Scientist: The target is a Thoeris anti-defense Tad2 family protein from an unclassified Blautia.

Target sequence: MNIYNAVKQALQEKKVMYRREVAELLGCNIAVVIKPTNSYGCCVIETVRRMEGKWVVEKAGTLWNPTADDLQAEDWTSLE

Starting nanobody, numbered sequentially: QVKLEESGGGLVQAGGSLRLSCAASERAFNPWGMAWFRQAPGAEREFVAVINQRVGNTYYADSVKGRFTISRDNAKVTVYLQMNNLKREDTAVYFCAVLSGYRAFRREENYDYWGQGTQVTVSS

Folding the sequences together gives this model.
């Protein structure tokens, strides 16, 4: 999905979003996710790890600076 | 300022092997990913392989999968490309590149730093 639909779905479902291509380099047990938010002046980027069937924040989030590629991408995906 | 220095290129016969190295000049440098791209004469630069510097996961272009292996040495901020069963189609200038942020890795435009390249020539 494009970034518009990814943000809309993530806010509506209280989920986070990620790039499928980035996930291909991380494998199934770690993800780098974007948390859409109206706080902080930009969205938050976080690293999460799969632990006992759940995603747990591994590293505290920082401010996300999207690239033009990120804004135009169609491989945005929701993370449960 | 980070400098990338490639080495290990040269002339090799088809079916042969070469190992490329790329070293970053700065030991405190901690990139997200390091990759190899290549450019054949008259062609656009194309993705070859990438390794994630934190978890060690790799991804390969289909044209090199099973023949090339990317690896790293975190102590030296160094990446390697072992190239086996080389073909004429592998003839190119090989470039090392660094991806310093969490970005898509196939597009060369997303890479922040580039080496000057090393020539690999595969003869028949």
């Amino acid at each position: 999905m494009n970034i518009y639909n990814a943000v809309k779905q993530a806010l509506q479902e209280k989920k986070v979003m990620y790039r499928r291509e980035v996930a291909e380099l991380l494998g199934c047990n770690i993800a780098v996710v974007i948390k859409p938010t109206n706080s902080y002046g930009c969205c938050v980027i976080e690293t999460v790890r799969r632990m006992e069937g759940k995603w747990v924040v591994e590293k505290a989030g920082t401010l996300w600076n999207p690239t033009a590629d990120d804004l135009q991408a169609e491989d945005w995906t929701s993370l449960e | 300022q980070v400098k990338l220095e490639e080495s290990g290129g040269g002339l090799v016969q088809a079916g042969g092997s070469l190992r490329l190295s790329c070293a970053a000049s700065e030991r405190a440098f901690n990139p997200w990913g390091m990759a190899w791209f290549r450019q054949a004469p008259g062609a656009e630069r194309e993705f070859v392989a990438v390794i994630n510097q934190r978890v060690g996961n790799t991804y390969y272009a289909d044209s090199v999968k099973g023949r090339f292996t990317i690896s790293r040495d975190n102590a030296k901020v160094t990446v390697y490309l072992q190239m086996n069963n080389l073909k004429r189609e592998d003839t190119a200038v090989y470039f090392c590149a660094v991806l310093s942020g969490y970005r898509a890795f196939r597009r060369e435009e997303n890479y922040d730093y580039w080496g000057q390249g090393t020539q690999v020539t595969v003869s028949s």

Colleague: All structures and binding effects here are model predictions, so experiments might show something different.

Scientist: The first round is N110D, in the binder's CDR3. N110 lies against the target's D69 and hydrogen-bonds to it. How do you rate the swap?

Colleague: Very harmful, by prediction, with no reliable pose for the complex. Trading a neutral amide for a carboxylate probably sets two negative charges against each other.

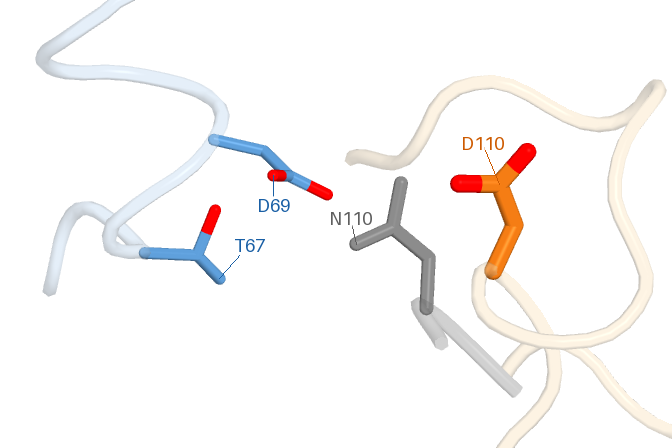
N110D near the target's T67 and D69, with the old side chain gray, the new one orange and target residues blue. Each close-up shows one of several predicted models, with close polar atoms joined by dashes; the discussion ignores those that don't recur across predictions.

Scientist: Back on the starting design, take T58F, R103K and R106A. T58 grazes the target's L25, R103 rests on T67, and R106 forms salt bridges with E21 and E24. Is it true that binding would be unaffected?

Colleague: No, predicted binding drops sharply, and no convincing pose emerges. Alanine cannot pair with those glutamates, which makes R106A a suspect, though any of the swaps could contribute.

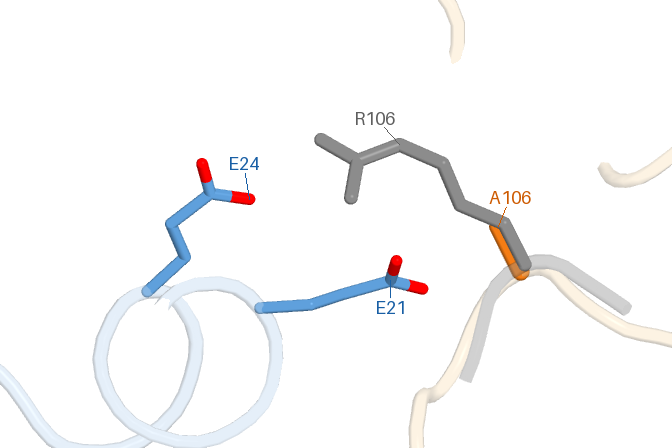
R106A laid onto the earlier design's pose, beside the target's E21 and E24.

Scientist: Can you tell me whether W32V damages the interface? This CDR1 tryptophan packs against the target's V22 and L26.

Colleague: Yes, predicted binding suffers. The valine only brushes the target's L25. The binder's N52 and Y59 gain hydrogen bonds to the target's backbone while N57 loses its own. Valine is probably too short to cover this hydrophobic stretch of helix.

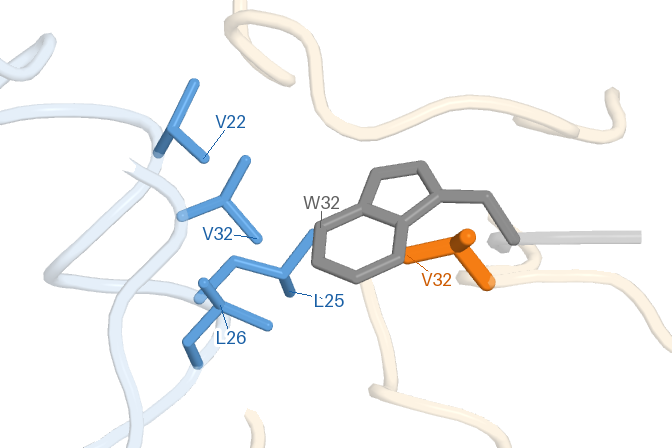
W32V with the target's V22, L25, L26 and V32.

Scientist: Next are T58I, Y102R and F105L. T58 skims the target's L25, Y102 sits on V32 and I45, and F105 lies along E21, E24 and L25. Will the target be bound less tightly?

Colleague: Yes, far less tightly in the prediction, which yields no trustworthy pose. Putting a charge on a hydrophobic patch could be costly, as could losing both aromatic rings, but the effects can't be separated.

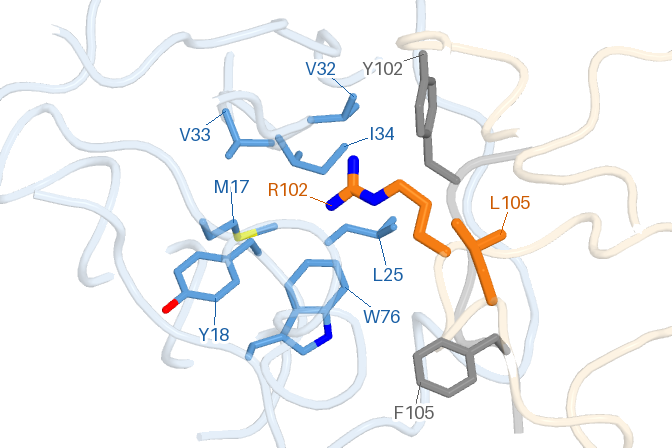
Y102R and F105L, with target residues including M17, L25, V32 and I34.

Scientist: Suppose the binder gets W32F, again replacing the tryptophan on the target's V22 and L26. What happens to binding?

Colleague: It is predicted to increase, making this the best design so far. Phenylalanine keeps both contacts and adds L25, and the binder's N52 and N57 gain hydrogen bonds to that leucine's backbone. The smaller ring may let the helix settle closer while still covering it.

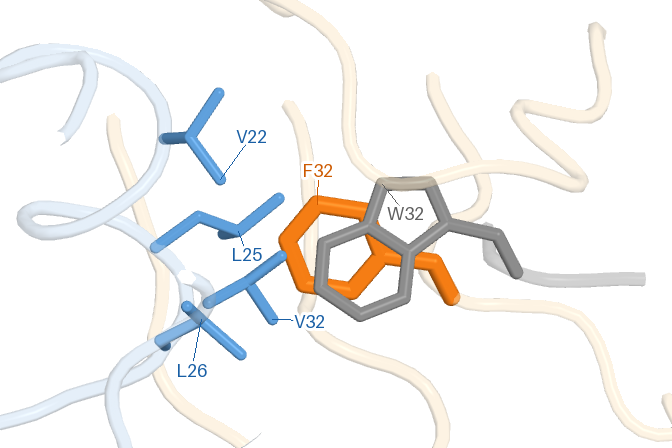
W32F with the target's V22, L25, L26 and V32.

Scientist: On top of that, would V55Y and R103H tighten or loosen the grip? V55, in CDR2, hardly reaches the target's L26, and R103 rests on T67.

Colleague: Tighten it, the prediction says, so both are carried forward. Y55 packs against the target's L26 and I30 and hydrogen-bonds to E58, which also gains a salt bridge from the binder's R54. H103 keeps T67 and adds a hydrogen bond to the target's D70. Either swap could account for the gain.

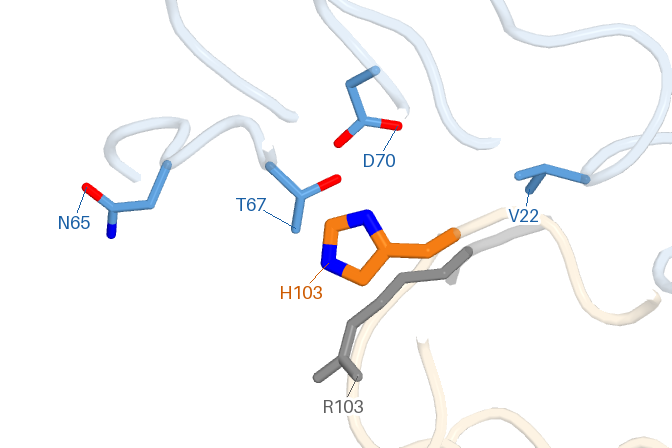
R103H with the target's V22, N65, T67 and D70.

Scientist: How do you rate adding A28I, Y59F and A104G? A28 has no lasting target contact, Y59 brushes the target's E24 and L25, and A104 packs against E21.

Colleague: Harmful, according to the prediction, so none is kept. F59 sits more firmly on E24 and L25, G104 only skims the area around E21, and I28 stays clear of the target. Those contacts don't settle the cause.

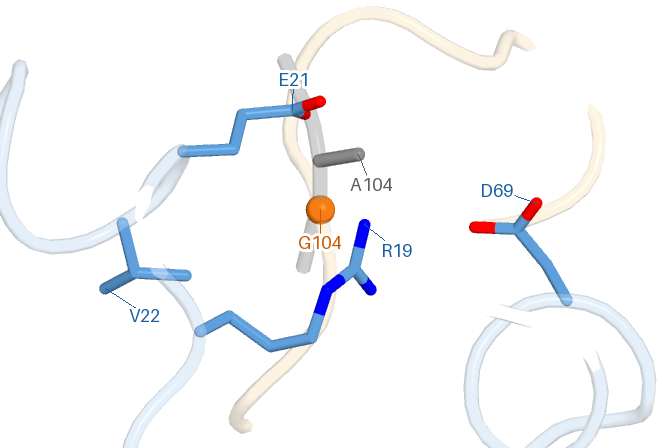
A104G with the target's R19, E21, V22 and D69.

Scientist: Now try Y59F and A104G with S100V. Y59 and A104 start from those same contacts, and S100 has no steady partner on the target. Would binding be unaffected?

Colleague: No, predicted binding rises, and the best design so far takes all three. F59 and G104 touch the target only lightly, and V100 makes no lasting contact. This round and the previous one differ only at binder positions 28 and 100, so the explanation may lie in loop shape. Whether V100 helps or I28 hurts stays open.

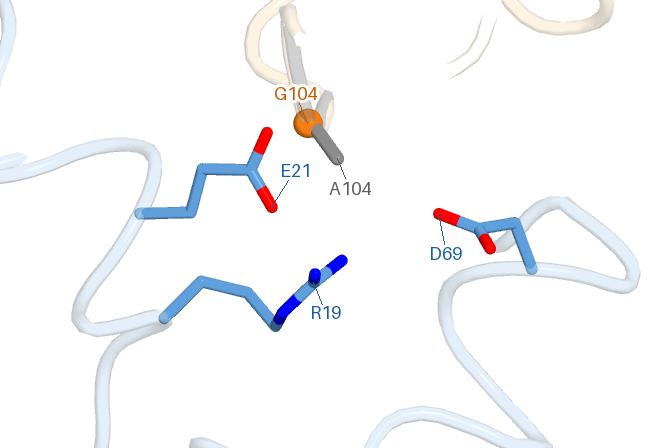
A104G with the target's R19, E21 and D69.

Scientist: Does H103R damage that interface? The histidine touches the target's T67 and hydrogen-bonds to D70.

Colleague: Yes, predicted binding suffers badly. Arginine keeps T67 but loses the bond to D70. A positive charge might seem ideal near an aspartate, yet histidine's compact ring apparently places its hydrogen-bonding group better.

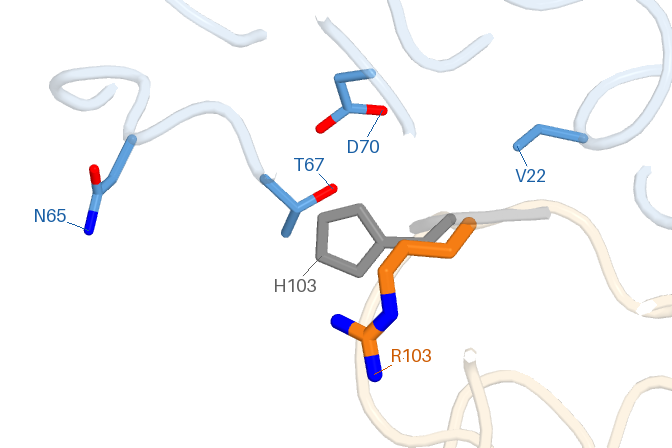
H103R with the target's V22, N65, T67 and D70.

Scientist: Consider F32W, N52S and H103Y. F32 covers the target's V22, L25 and L26, N52 bonds to the backbone of L25, and H103 bonds to D70. Will the target be held less tightly?

Colleague: Yes, much less tightly by prediction, and the pose is uncertain. This reverses a favorable swap and alters two hydrogen-bonding side chains, so the cost may be shared.

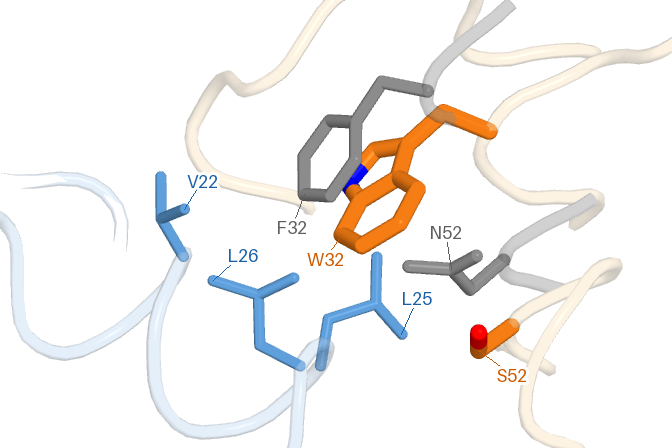
F32W and N52S with the target's V22, L25 and L26.

Scientist: What happens with F32L and T58F? F32 sits on the target's V22, L25 and L26, while T58 just reaches L25.

Colleague: Predicted binding decreases steeply. L32 touches the same residues and F58 still only grazes L25, but the binder's N52 loses its backbone hydrogen bond and F105 slips off E24. Leucine may support the helix differently from a flat ring, though the bulkier F58 could also be responsible.

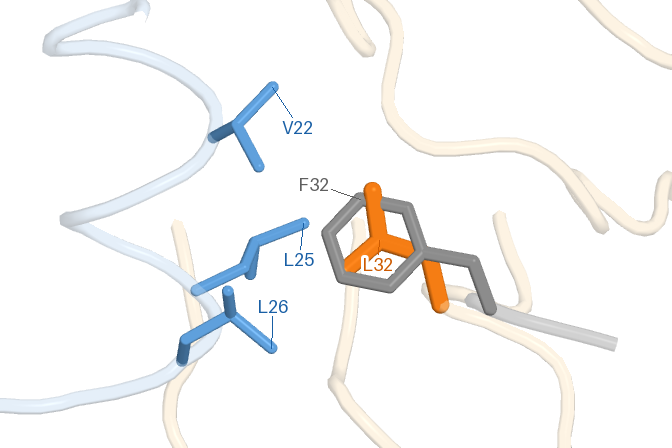
F32L with the target's V22, L25 and L26.

Scientist: Would F59N, H103M and F105N tighten or loosen the grip? F59 skims the target's E24 and L25, H103 meets T67 and D70, and F105 lies along E21, E24 and L25.

Colleague: Loosen it greatly, the prediction says, leaving no dependable pose. Asparagines offer little hydrophobic surface to L25, and methionine can't reproduce histidine's bond to D70. Any of these could matter.

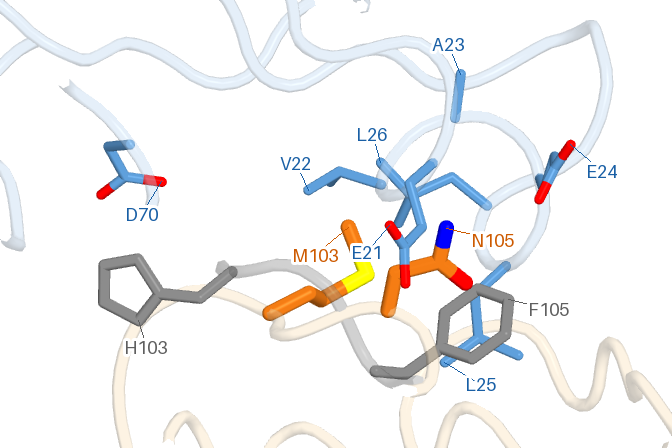
F105N and H103M laid onto the earlier design's pose, with target residues including E21, E24, L25 and D70.

Scientist: Rate Y55F with F105L. In the best design so far, Y55 packs against the target's I30, and F105 covers E21, E24 and L25 while its backbone bonds to E21.

Colleague: Strongly harmful, as modelled. F55 keeps I30, and L105 keeps the backbone bond but trades E24 for V22. The binder's Y102 gains contact with the target's R19, yet R106 and R107 lose their salt bridges to E24 and D69, and N52 loses its hydrogen bond. That suggests a shift in how CDR3 sits, although the missing hydroxyl at 55 may count too.

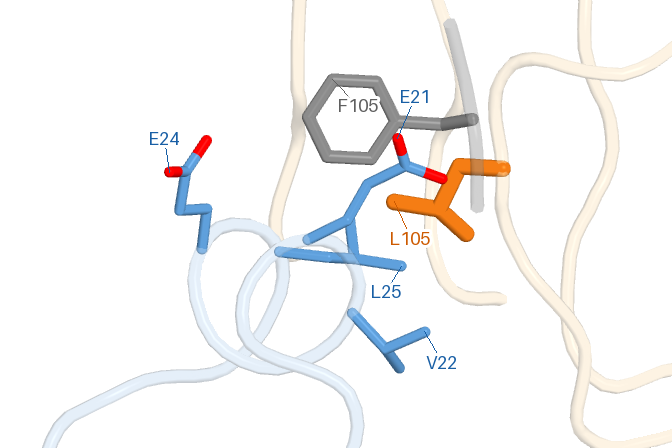
F105L with the target's E21, V22, E24 and L25.

Scientist: Is it true that N52L leaves binding unchanged? This CDR2 asparagine packs against the target's L25 and hydrogen-bonds to its backbone.

Colleague: No, predicted binding falls a long way, with no credible pose. Leucine is similar in size but its side chain cannot hydrogen-bond. Even beside a hydrophobic side chain, the target's backbone seems to need a polar partner.

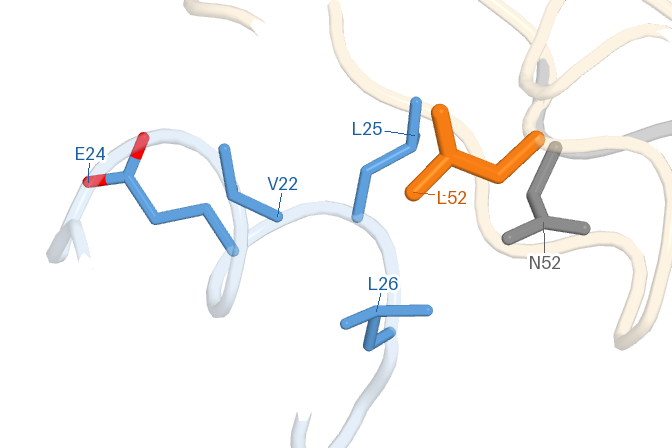
N52L laid onto the earlier design's pose, with the target's V22, E24, L25 and L26.

Scientist: Do Y55H, G104N and N110Q damage the interface? Y55 rests on the target's I30, G104 brushes R19, E21, V22 and D69, and N110 bonds to D69.

Colleague: Yes, predicted binding suffers severely, and the binder's placement is unclear. Asparagine may crowd the glycine's space, glutamine may overreach D69, and histidine may suit I30 less well. This round can't distinguish among them.

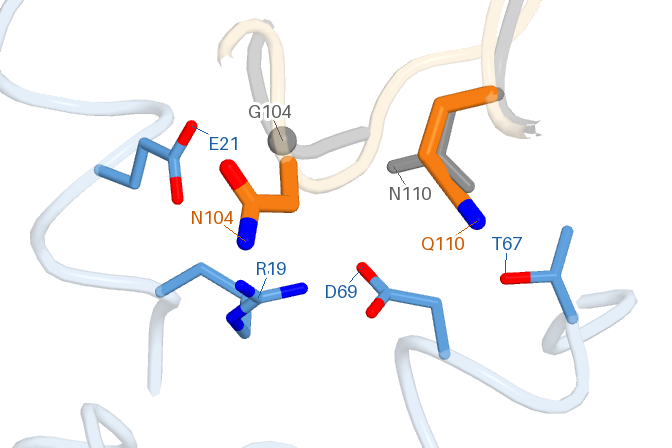
G104N and N110Q laid onto the earlier design's pose, with the target's R19, E21, T67 and D69.

Scientist: Will the target be bound less tightly after H103L, which replaces the histidine on its T67 and D70?

Colleague: Yes, far less tightly in the prediction. Leucine packs against T67 and D69 but cannot bond to D70. The binder's N110 loses hold of D69, and N52 loses its backbone bond. A hydrophobic side chain seems ill suited to this acidic patch.

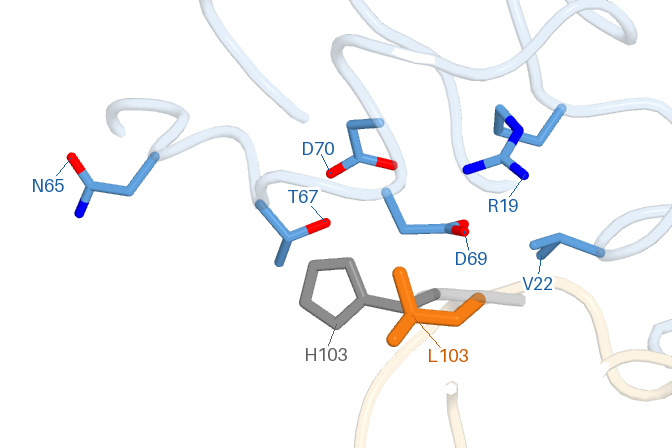
H103L with target residues including T67, D69 and D70.

Scientist: Which design comes out best overall?

Colleague: The one carrying W32F, V55Y, Y59F, S100V, R103H and A104G. It is predicted to bind far better than the start, with a confidently modelled interface.

Final sequence: QVKLEESGGGLVQAGGSLRLSCAASERAFNPFGMAWFRQAPGAEREFVAVINQRYGNTFYADSVKGRFTISRDNAKVTVYLQMNNLKREDTAVYFCAVLVGYHGFRREENYDYWGQGTQVTVSS

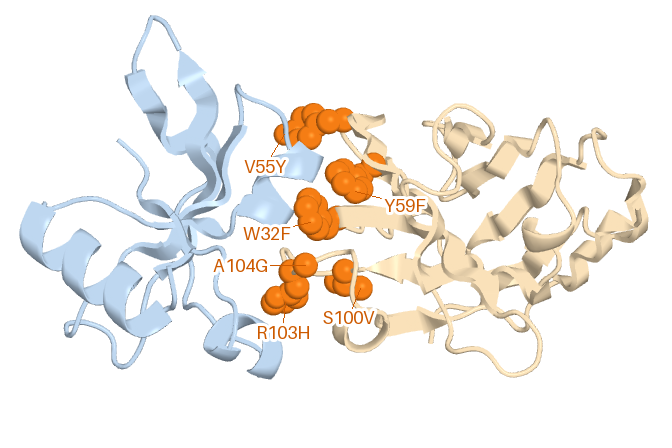
The final complex, with the target pale blue, the binder pale orange and side chains that differ from the start as orange spheres.

Scientist: So what does this target want from a binder?

Colleague: The predictions favor hydrophobic cover for its V22, L25 and L26, with phenylalanine the best residue tried at binder position 32. The binder's V50, N57 and F105 add packing there, while N52 supplies a hydrogen bond to the backbone. Tyrosines at 55 and 102 cover the target's I30 and V32, though the evidence for them and for F105 comes from combined swaps.

The target's acidic residues appear to want well-placed donors and positive charges: R106 for E21 and E24, R107 and N110 for D69, and H103 for D70. The predictions argue against an acid at binder position 110, leucine at 52, arginine or leucine at 103, and a side chain as small as valine at 32.